Student: The target is 8-oxo-dGTP diphosphatase, an enzyme that clears oxidized nucleotides from the cell's building blocks.
Its sequence: MCTKSSLLLVVACALLDQDNRVLLAERPQGKSLAGLWEFPGGKIEQGETPEASLIRELEEELGIYVQQNDLHPLTFASYSYETFHLLMPFYICRRYEGIPQGREGQNLQWVFISDFGQYSMPDADKPLVEVLKNFLL
The binder is a small designed protein of helices and strands.
Its starting sequence: GEIEEISFDTASEILRMLVEFAAEEGLEAEDLKALRKAYKKMFEQNPYVVYAENPKKNIALFLGAKTEKSAKKLADQYEAQGYEVEIFKRKKKQ

Structure prediction before any mutation:
Amino acid sequence: MCTKSSLLLVVACALLDQDNRVLLAERPQGKSLAGLWEFPGGKIEQGETPEASLIRELEEELGIYVQQNDLHPLTFASYSYETFHLLMPFYICRRYEGIPQGREGQNLQWVFISDFGQYSMPDADKPLVEVLKNFLL
Amino acid sequence: GEIEEISFDTASEILRMLVEFAAEEGLEAEDLKALRKAYKKMFEQNPYVVYAENPKKNIALFLGAKTEKSAKKLADQYEAQGYEVEIFKRKKKQ
């Protein structure tokens, strides 16, 4: 088995551009939660720090390079699904090298926080919108 | 609401207990150690910890704040959004 059924460790990042738009990535067809828009990130692999995992995921998913010192923790979130529990360190990042590209087939959109209501998101990501909104306003 | 003054270990222990409670169902020791290190780093430079929970949204949040004023601002913001909020002030390590 790849993971234990009751606990999932993920990391996620709010990437901001110079206009304070936030990058959202739409999950491609053929994957779980297809069509939902989420913050970039992924599973924390065994033995990885959350920052190392996020740097790896951002390169793999978006083709961008981020340094550990440019990842700023915003919250440590704990979300309960009916059948499993999600632990998610959540970061904000304003500095990166490269132009984000959906290298895994995802669509990308730079979105003002005020427009997030137009995007369907995973349930665990919805409270993070509130965190980010409180931080930016 | 008075801000409760707590030791650094107490604030870290609350977060650790949440992580360990969720992890008792199968988190590997290496991954738990990494998560503990991450949350210590998140709060190391923040004397205040704002704990916000909302059972209706199935969420609990740990946020750091550098000053009492910013901690209270965060608390007011999350309370207005329906969260139950506690503010903890961490004592300096001795």
What does the site look like?

Tutor: It is mostly a strand surface. The target's Thr75 to Ser80 form an exposed strand, and nearby lie nonpolar Leu7, Leu9 and Leu87, with acidic Glu51 and Glu130 toward the rim. In the starting model, the binder's strand 2 pairs backbone to backbone with the target's Phe76, Ser78 and Ser80, while its helices 1 and 2 cover Phe76 and its neighbors. Everything here is computed, structures and outcomes alike: a model's score of each predicted interface sets the verdict, and no assay was involved. Whether any design really binds is unknown. Each trial is compared with the parent, the best design so far.

Student: Trial 1 makes two edits, Ala60Lys on strand 2 and Tyr78Gln on helix 3. What happens?

Tutor: Computed binding goes down, so the parent stays. Residue 60 keeps its backbone pairing with the target's Ser78. Tyr78 had packed on the target's Val131 and Asn134, and Gln78 hardly reaches them. The binder's Lys57 also loses its salt bridge with Glu130. Perhaps a long, charged lysine suits position 60 less than small alanine, but the edits came together and neither can be blamed alone.

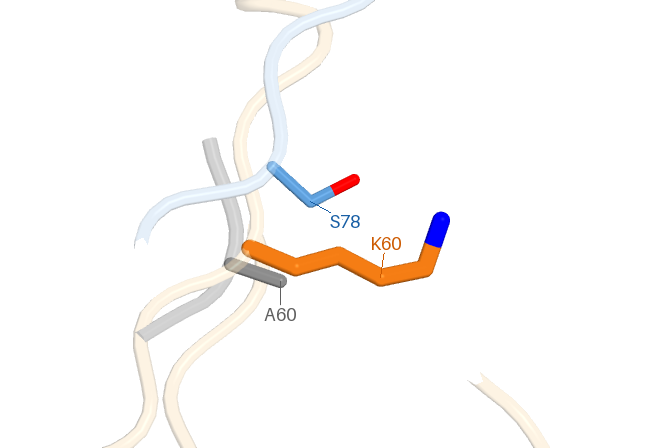
Ala60Lys near the target's Ser78, with the old side chain gray, the new one orange and the target's residues blue. Only one of the repeated predictions is pictured each time, with dashes for its possible hydrogen bonds; some don't hold up in repeat predictions, and the text doesn't count them.

Student: Trial 2 pairs Ala38Thr on helix 2 with Phe62Leu in the middle of strand 2. Which way does it go?

Tutor: This design is expected to be a stronger binder, and it becomes the parent. Ala38 packed on the target's Pro50; Thr38 touches both Pro50 and Phe76. Leu62 keeps the backbone hydrogen bonds to Thr75 and Phe76 and also packs on Phe76. Leucine, smaller and not aromatic, may fit position 62 better than phenylalanine, though the trial doesn't separate the two edits.

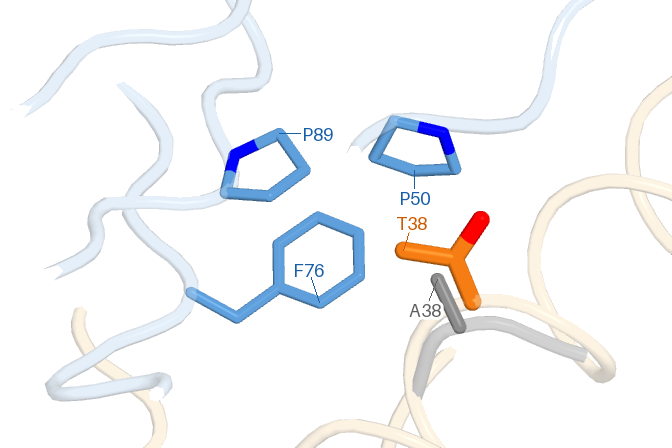
Ala38Thr beside the target's Pro50, Phe76 and Pro89.

Student: Trial 3 combines Glu25Phe, in the loop after helix 1, with Leu35Ile on helix 2. Does that matter?

Tutor: Predicted affinity holds about level, so the parent stays. Glu25 made almost no contact, whereas Phe25 packs on the target's Ser5, Phe84 and His85. Ile35 still packs on Phe76 and Leu87, as Leu35 did. Meanwhile the backbone of the binder's Ala22 loses a hydrogen bond to His85. Gains and losses may simply offset.

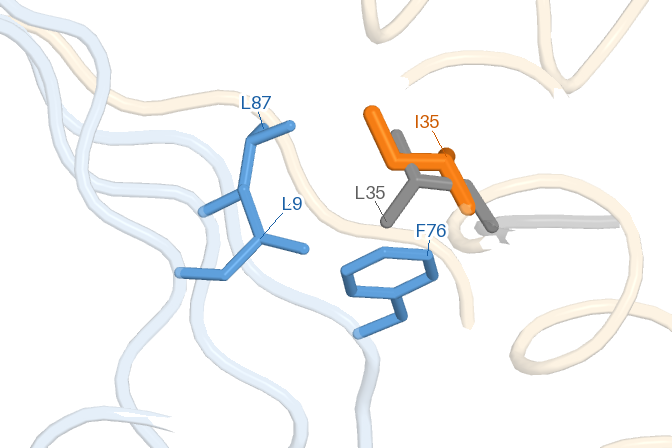
Leu35Ile facing the target's Leu9, Phe76 and Leu87.

Student: Trial 4 is a single edit, Lys41Arg on helix 2, near the target's Glu51. What is the effect?

Tutor: Computed binding barely moves, and the parent is kept. Lys41 had only slight contact with Glu51, Gln68 and Pro73, while Arg41 forms a salt bridge with Glu51. Both side chains are positively charged, so the swap may change little for an acidic neighbor.

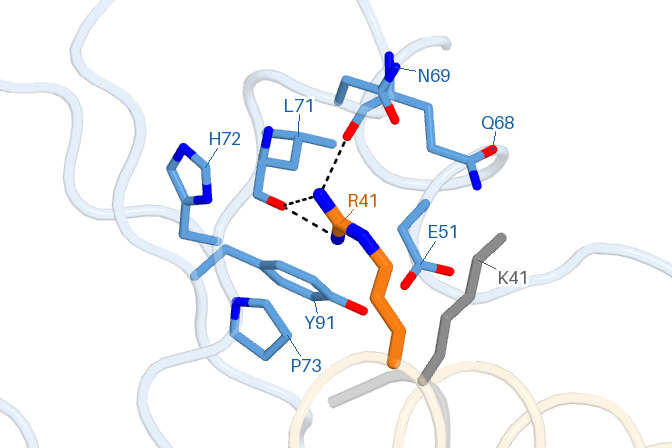
Lys41Arg among the target's Glu51, Gln68, Asn69, Leu71, His72, Pro73 and Tyr91.

Student: Trial 5 is Leu61Ala, on strand 2. How does it fare?

Tutor: It is predicted to impair binding badly, and the parent stays. Leu61 packed on the target's Ala77 and Val131; Ala61 packs on Tyr79 instead. The whole pose shifts, and the binder's Leu15 and Leu18 lose their packing on Phe76 and Ser78. Alanine is probably too small to fill leucine's nonpolar place.

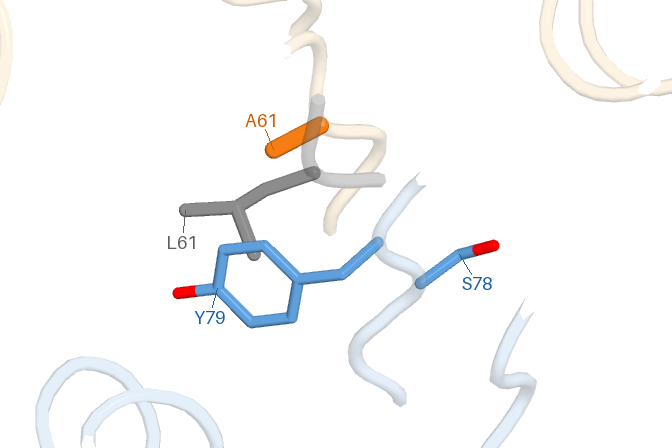
Leu61Ala near the target's Ser78 and Tyr79, with the old binder laid onto the new pose.

Student: Trial 6 edits helix 3 with Tyr78His. What changes there?

Tutor: Hardly anything in predicted affinity, so the parent remains. Tyr78 made a hydrogen bond to the target's Asn134, and His78 only grazes Asn134 and Val131. That hydrogen bond may be worth little in this parent.

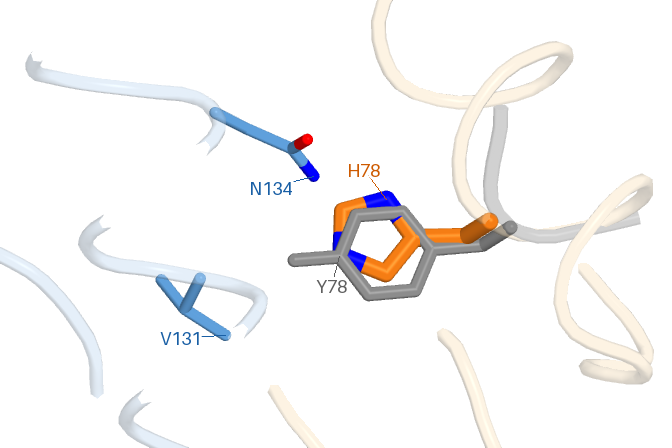
Tyr78His by the target's Val131 and Asn134.

Student: Trial 7 makes Phe21Leu on helix 1 and Leu61Met on strand 2. And the verdict?

Tutor: The pair is predicted neither to boost nor to diminish binding, and the parent stays. Phe21 had only faint contact with the target's Ser78 and Ser80, and Leu21 has none that lasts. Met61 packs on Ala77 and Val131 just as Leu61 did. Methionine is also nonpolar and of similar size, which may be why position 61 accepts it.

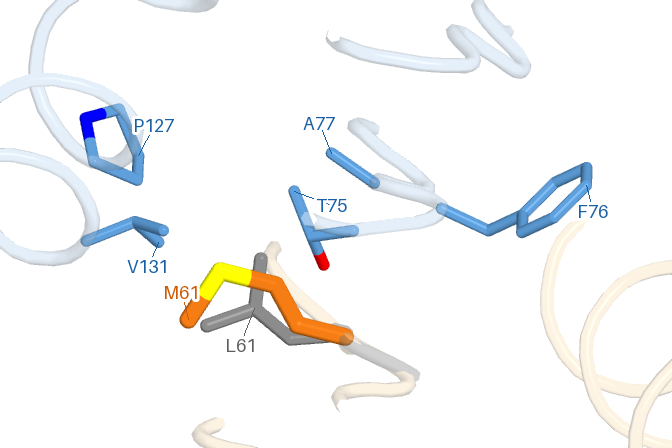
Leu61Met among the target's Thr75, Phe76, Ala77, Pro127 and Val131.

Student: Trial 8 returns to position 62 with Leu62Tyr. What do the predictions say?

Tutor: A weaker binder is expected, so the parent holds. Tyr62 keeps the backbone hydrogen bonds to the target's Thr75 and Phe76 and still packs on Phe76. The losses lie elsewhere: Leu15 comes off Phe76 and Leu18 off Ser78. A bulky aromatic ring may fit poorly where leucine sat.

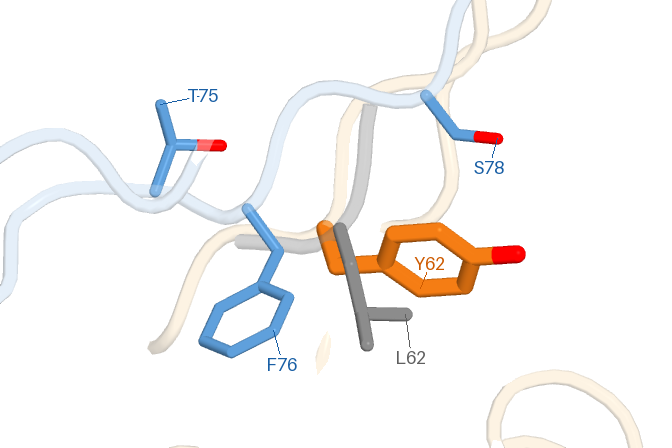
Leu62Tyr beside the target's Thr75, Phe76 and Ser78.

Student: Trial 9 puts two edits on strand 2, Asn58Gly and Ala60Ser. Does the strand tolerate them?

Tutor: Yes, and predicted affinity rises; this design is the new parent. Asn58 packed on the target's Tyr79 and Ser80. Gly58 gives up that packing but keeps its backbone pairing with Ser80, as Ser60 does with Ser78. Elsewhere, Ala34 now packs on Thr49, and Tyr78's side chain hydrogen-bonds to the backbone of Val131. Small side chains may suit these two positions, though the edits' shares can't be separated.

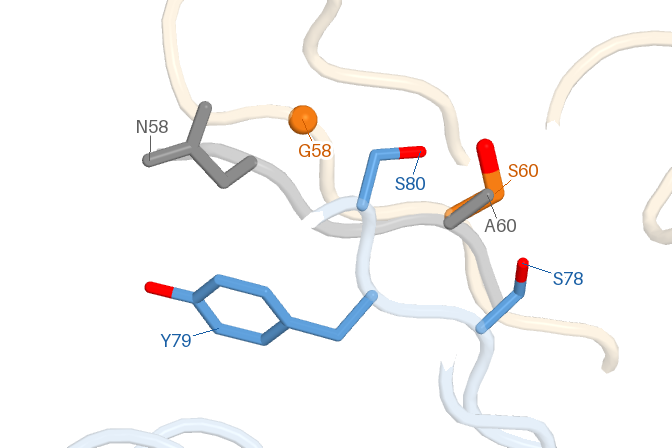
Asn58Gly and Ala60Ser along the target's Ser78, Tyr79 and Ser80.

Student: Trial 10 is Leu62Phe, which puts the starting residue back into the current parent. What is the result?

Tutor: Computed binding goes down sharply, and the parent stays. The contacts don't explain it well: Phe62 keeps both backbone hydrogen bonds and gains packing on the target's Phe76, while the one listed loss is Leu18's packing on Ser78. As with tyrosine, the larger aromatic ring may be the problem.

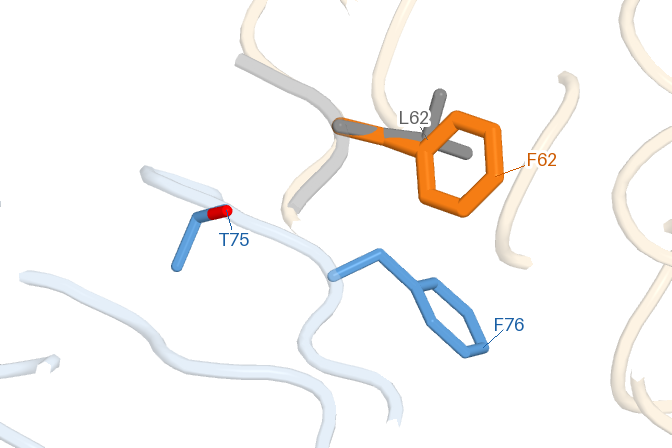
Leu62Phe with the target's Thr75 and Phe76.

Student: Trial 11 tests Leu35Ile by itself. How does it do without a partner edit?

Tutor: It is predicted to diminish binding by a large margin, so the parent is kept. Leu35 packed on the target's Leu87, and Ile35 packs on Phe76. Leu18 also loses Ser78, and Met42 loses Phe76. The same swap made no real difference in trial 3, alongside Phe25 and in an earlier parent. The two side chains differ only in shape, so the surroundings may decide how much that matters.

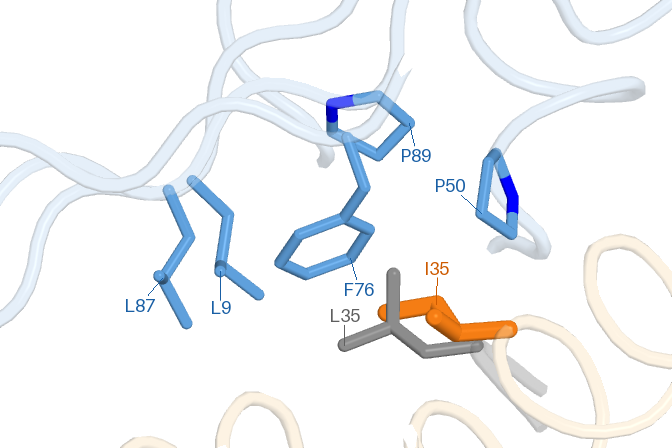
Leu35Ile near the target's Leu9, Pro50, Phe76, Leu87 and Pro89.

Student: Trial 12 joins Glu25Asn in the loop with Leu61Tyr on strand 2. What follows?

Tutor: A much weaker binder is expected, and the parent stays. Residue 25 has little contact before or after. Tyr61 actually touches more of the target, packing on Ala77, Pro127 and Val131 where Leu61 packed on Ala77 alone. However, Tyr78 loses its hydrogen bond to the backbone of Val131. Tyrosine may be too bulky and polar for this nonpolar place, but Asn25 can't be ruled out as a cause.

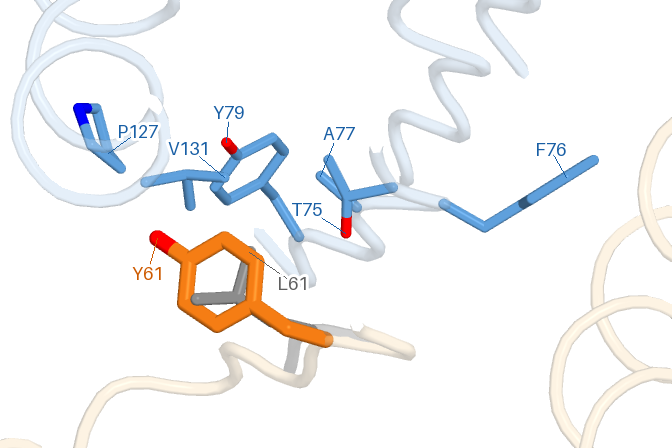
Leu61Tyr among the target's Thr75, Phe76, Ala77, Tyr79, Pro127 and Val131.

Student: Trial 13 makes Val19Phe on helix 1 and Thr38Ile on helix 2. Up or down?

Tutor: Down: predicted affinity falls, and the parent remains. Phe19 packs on the target's Leu7 and Leu87, where Val19 had only Leu87. Thr38 had a hydrogen bond to Glu51 and packed on Pro73, Phe76 and Tyr91; Ile38 packs on Pro50 and Phe76 only. The pose shifts as well. Isoleucine's side chain can't hydrogen-bond to Glu51, which may contribute, though the edits came together.

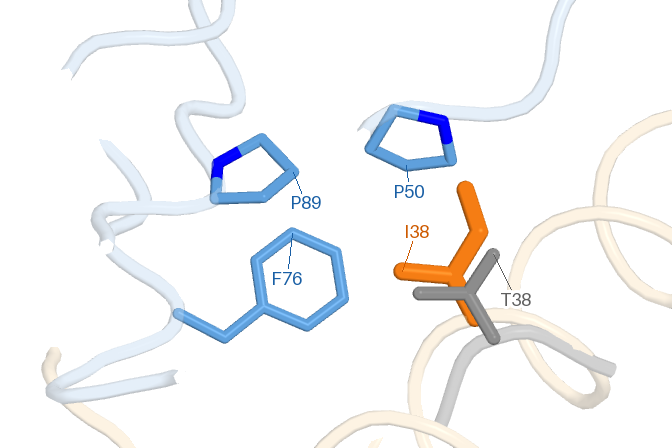
Thr38Ile near the target's Pro50, Phe76 and Pro89, with the old binder laid onto the new pose.

Student: Trial 14 is Ala22Val, at the end of helix 1. What does it do?

Tutor: It is predicted to improve binding and becomes the parent. Ala22 packed on the target's His85. Val22 does too, and its backbone now pairs with that of Ser5, as does the backbone of neighboring Glu24. Valine's larger nonpolar side chain may help to settle this end of the helix against the target.

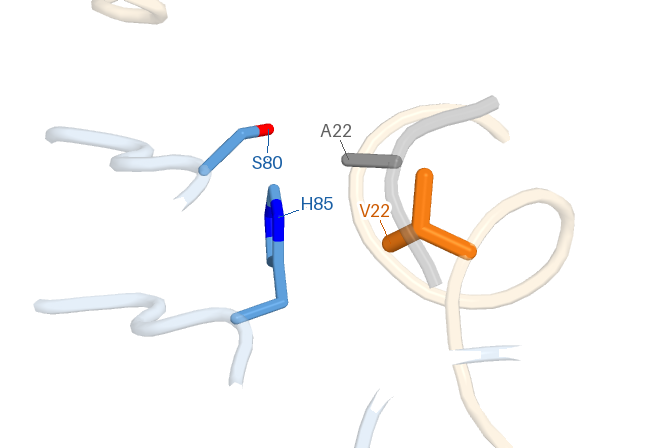
Ala22Val beside the target's Ser80 and His85.

Student: Trial 15 makes Val22Ala and Glu25His together. What happens to that edge?

Tutor: Computed binding drops steeply, so the parent stays. Ala22 packs on the target's Leu7 but loses His85, and the backbone pairing of residues 22 and 24 with Ser5 disappears. His25 gains packing on Ser5, where Glu25 had no steady contact. The smaller alanine may hold this edge less well, although His25 could share the blame.

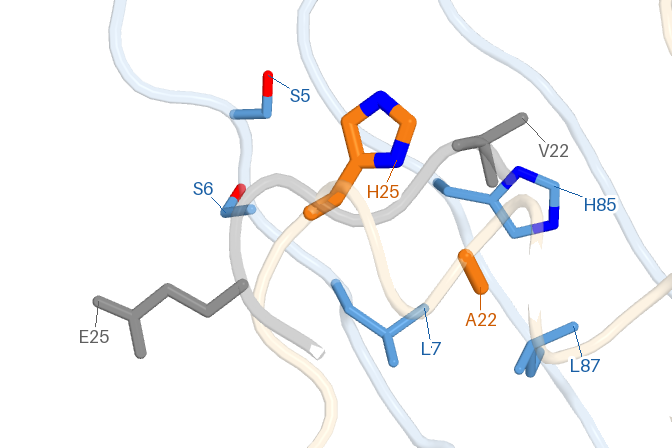
Val22Ala and Glu25His around the target's Ser5, Ser6, Leu7, His85 and Leu87.

Student: Trial 16 is Lys73Arg on helix 3. What is the outcome?

Tutor: It is predicted to impair binding strongly, and the parent is kept. Lys73 barely met the target's Asn134, while Arg73 makes a hydrogen bond to it. The backbone of distant Leu18 loses its hydrogen bond to His85. Charge is unchanged, and these contacts don't account for so large a fall.

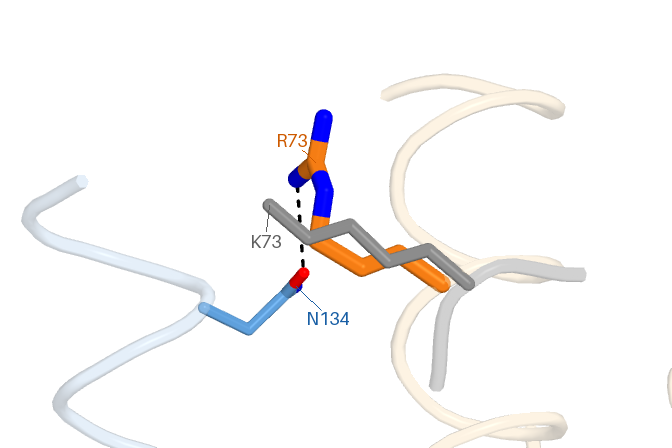
Lys73Arg by the target's Asn134.

Student: Which design is best overall?

Tutor: The one from trial 14. It carries Ala22Val, Ala38Thr, Asn58Gly, Ala60Ser and Phe62Leu, and is expected to be a far stronger binder than the start.
Its sequence: GEIEEISFDTASEILRMLVEFVAEEGLEAEDLKALRKTYKKMFEQNPYVVYAENPKKGISLLLGAKTEKSAKKLADQYEAQGYEVEIFKRKKKQ

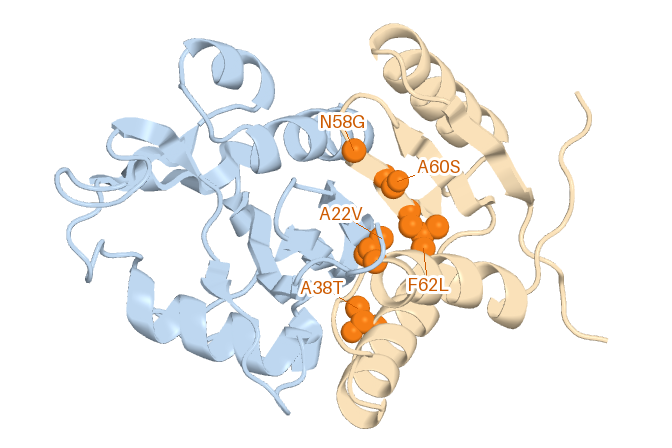
The whole final complex, target pale blue and binder pale orange, with the side chains that differ from the start as orange spheres.

Student: So what does this target want from a binder?

Tutor: The predictions favor a strand that pairs with the target's Phe76, Ser78 and Ser80, flanked by nonpolar helix residues. On that strand, keep 58 and 60 small; glycine and serine did well together, while lysine at 60 was in a pair that lost. Position 61 wants a mid-sized nonpolar side chain: leucine, or apparently methionine, but not alanine and probably not tyrosine. Position 62 wants leucine rather than an aromatic residue.

On the helices, threonine at 38 can both pack and hydrogen-bond to Glu51, and isoleucine looks less suitable. Valine is favored at 22, near Ser5 and His85. Leucine is the safer choice at 35, since isoleucine's effect varied with its surroundings. Position 41 accepts lysine or arginine, and 78 accepted histidine in an earlier parent. Keep lysine at 73, though the reason is unclear.

Above all, avoid judging an edit by its new contacts alone: several gained contacts and still lost predicted affinity.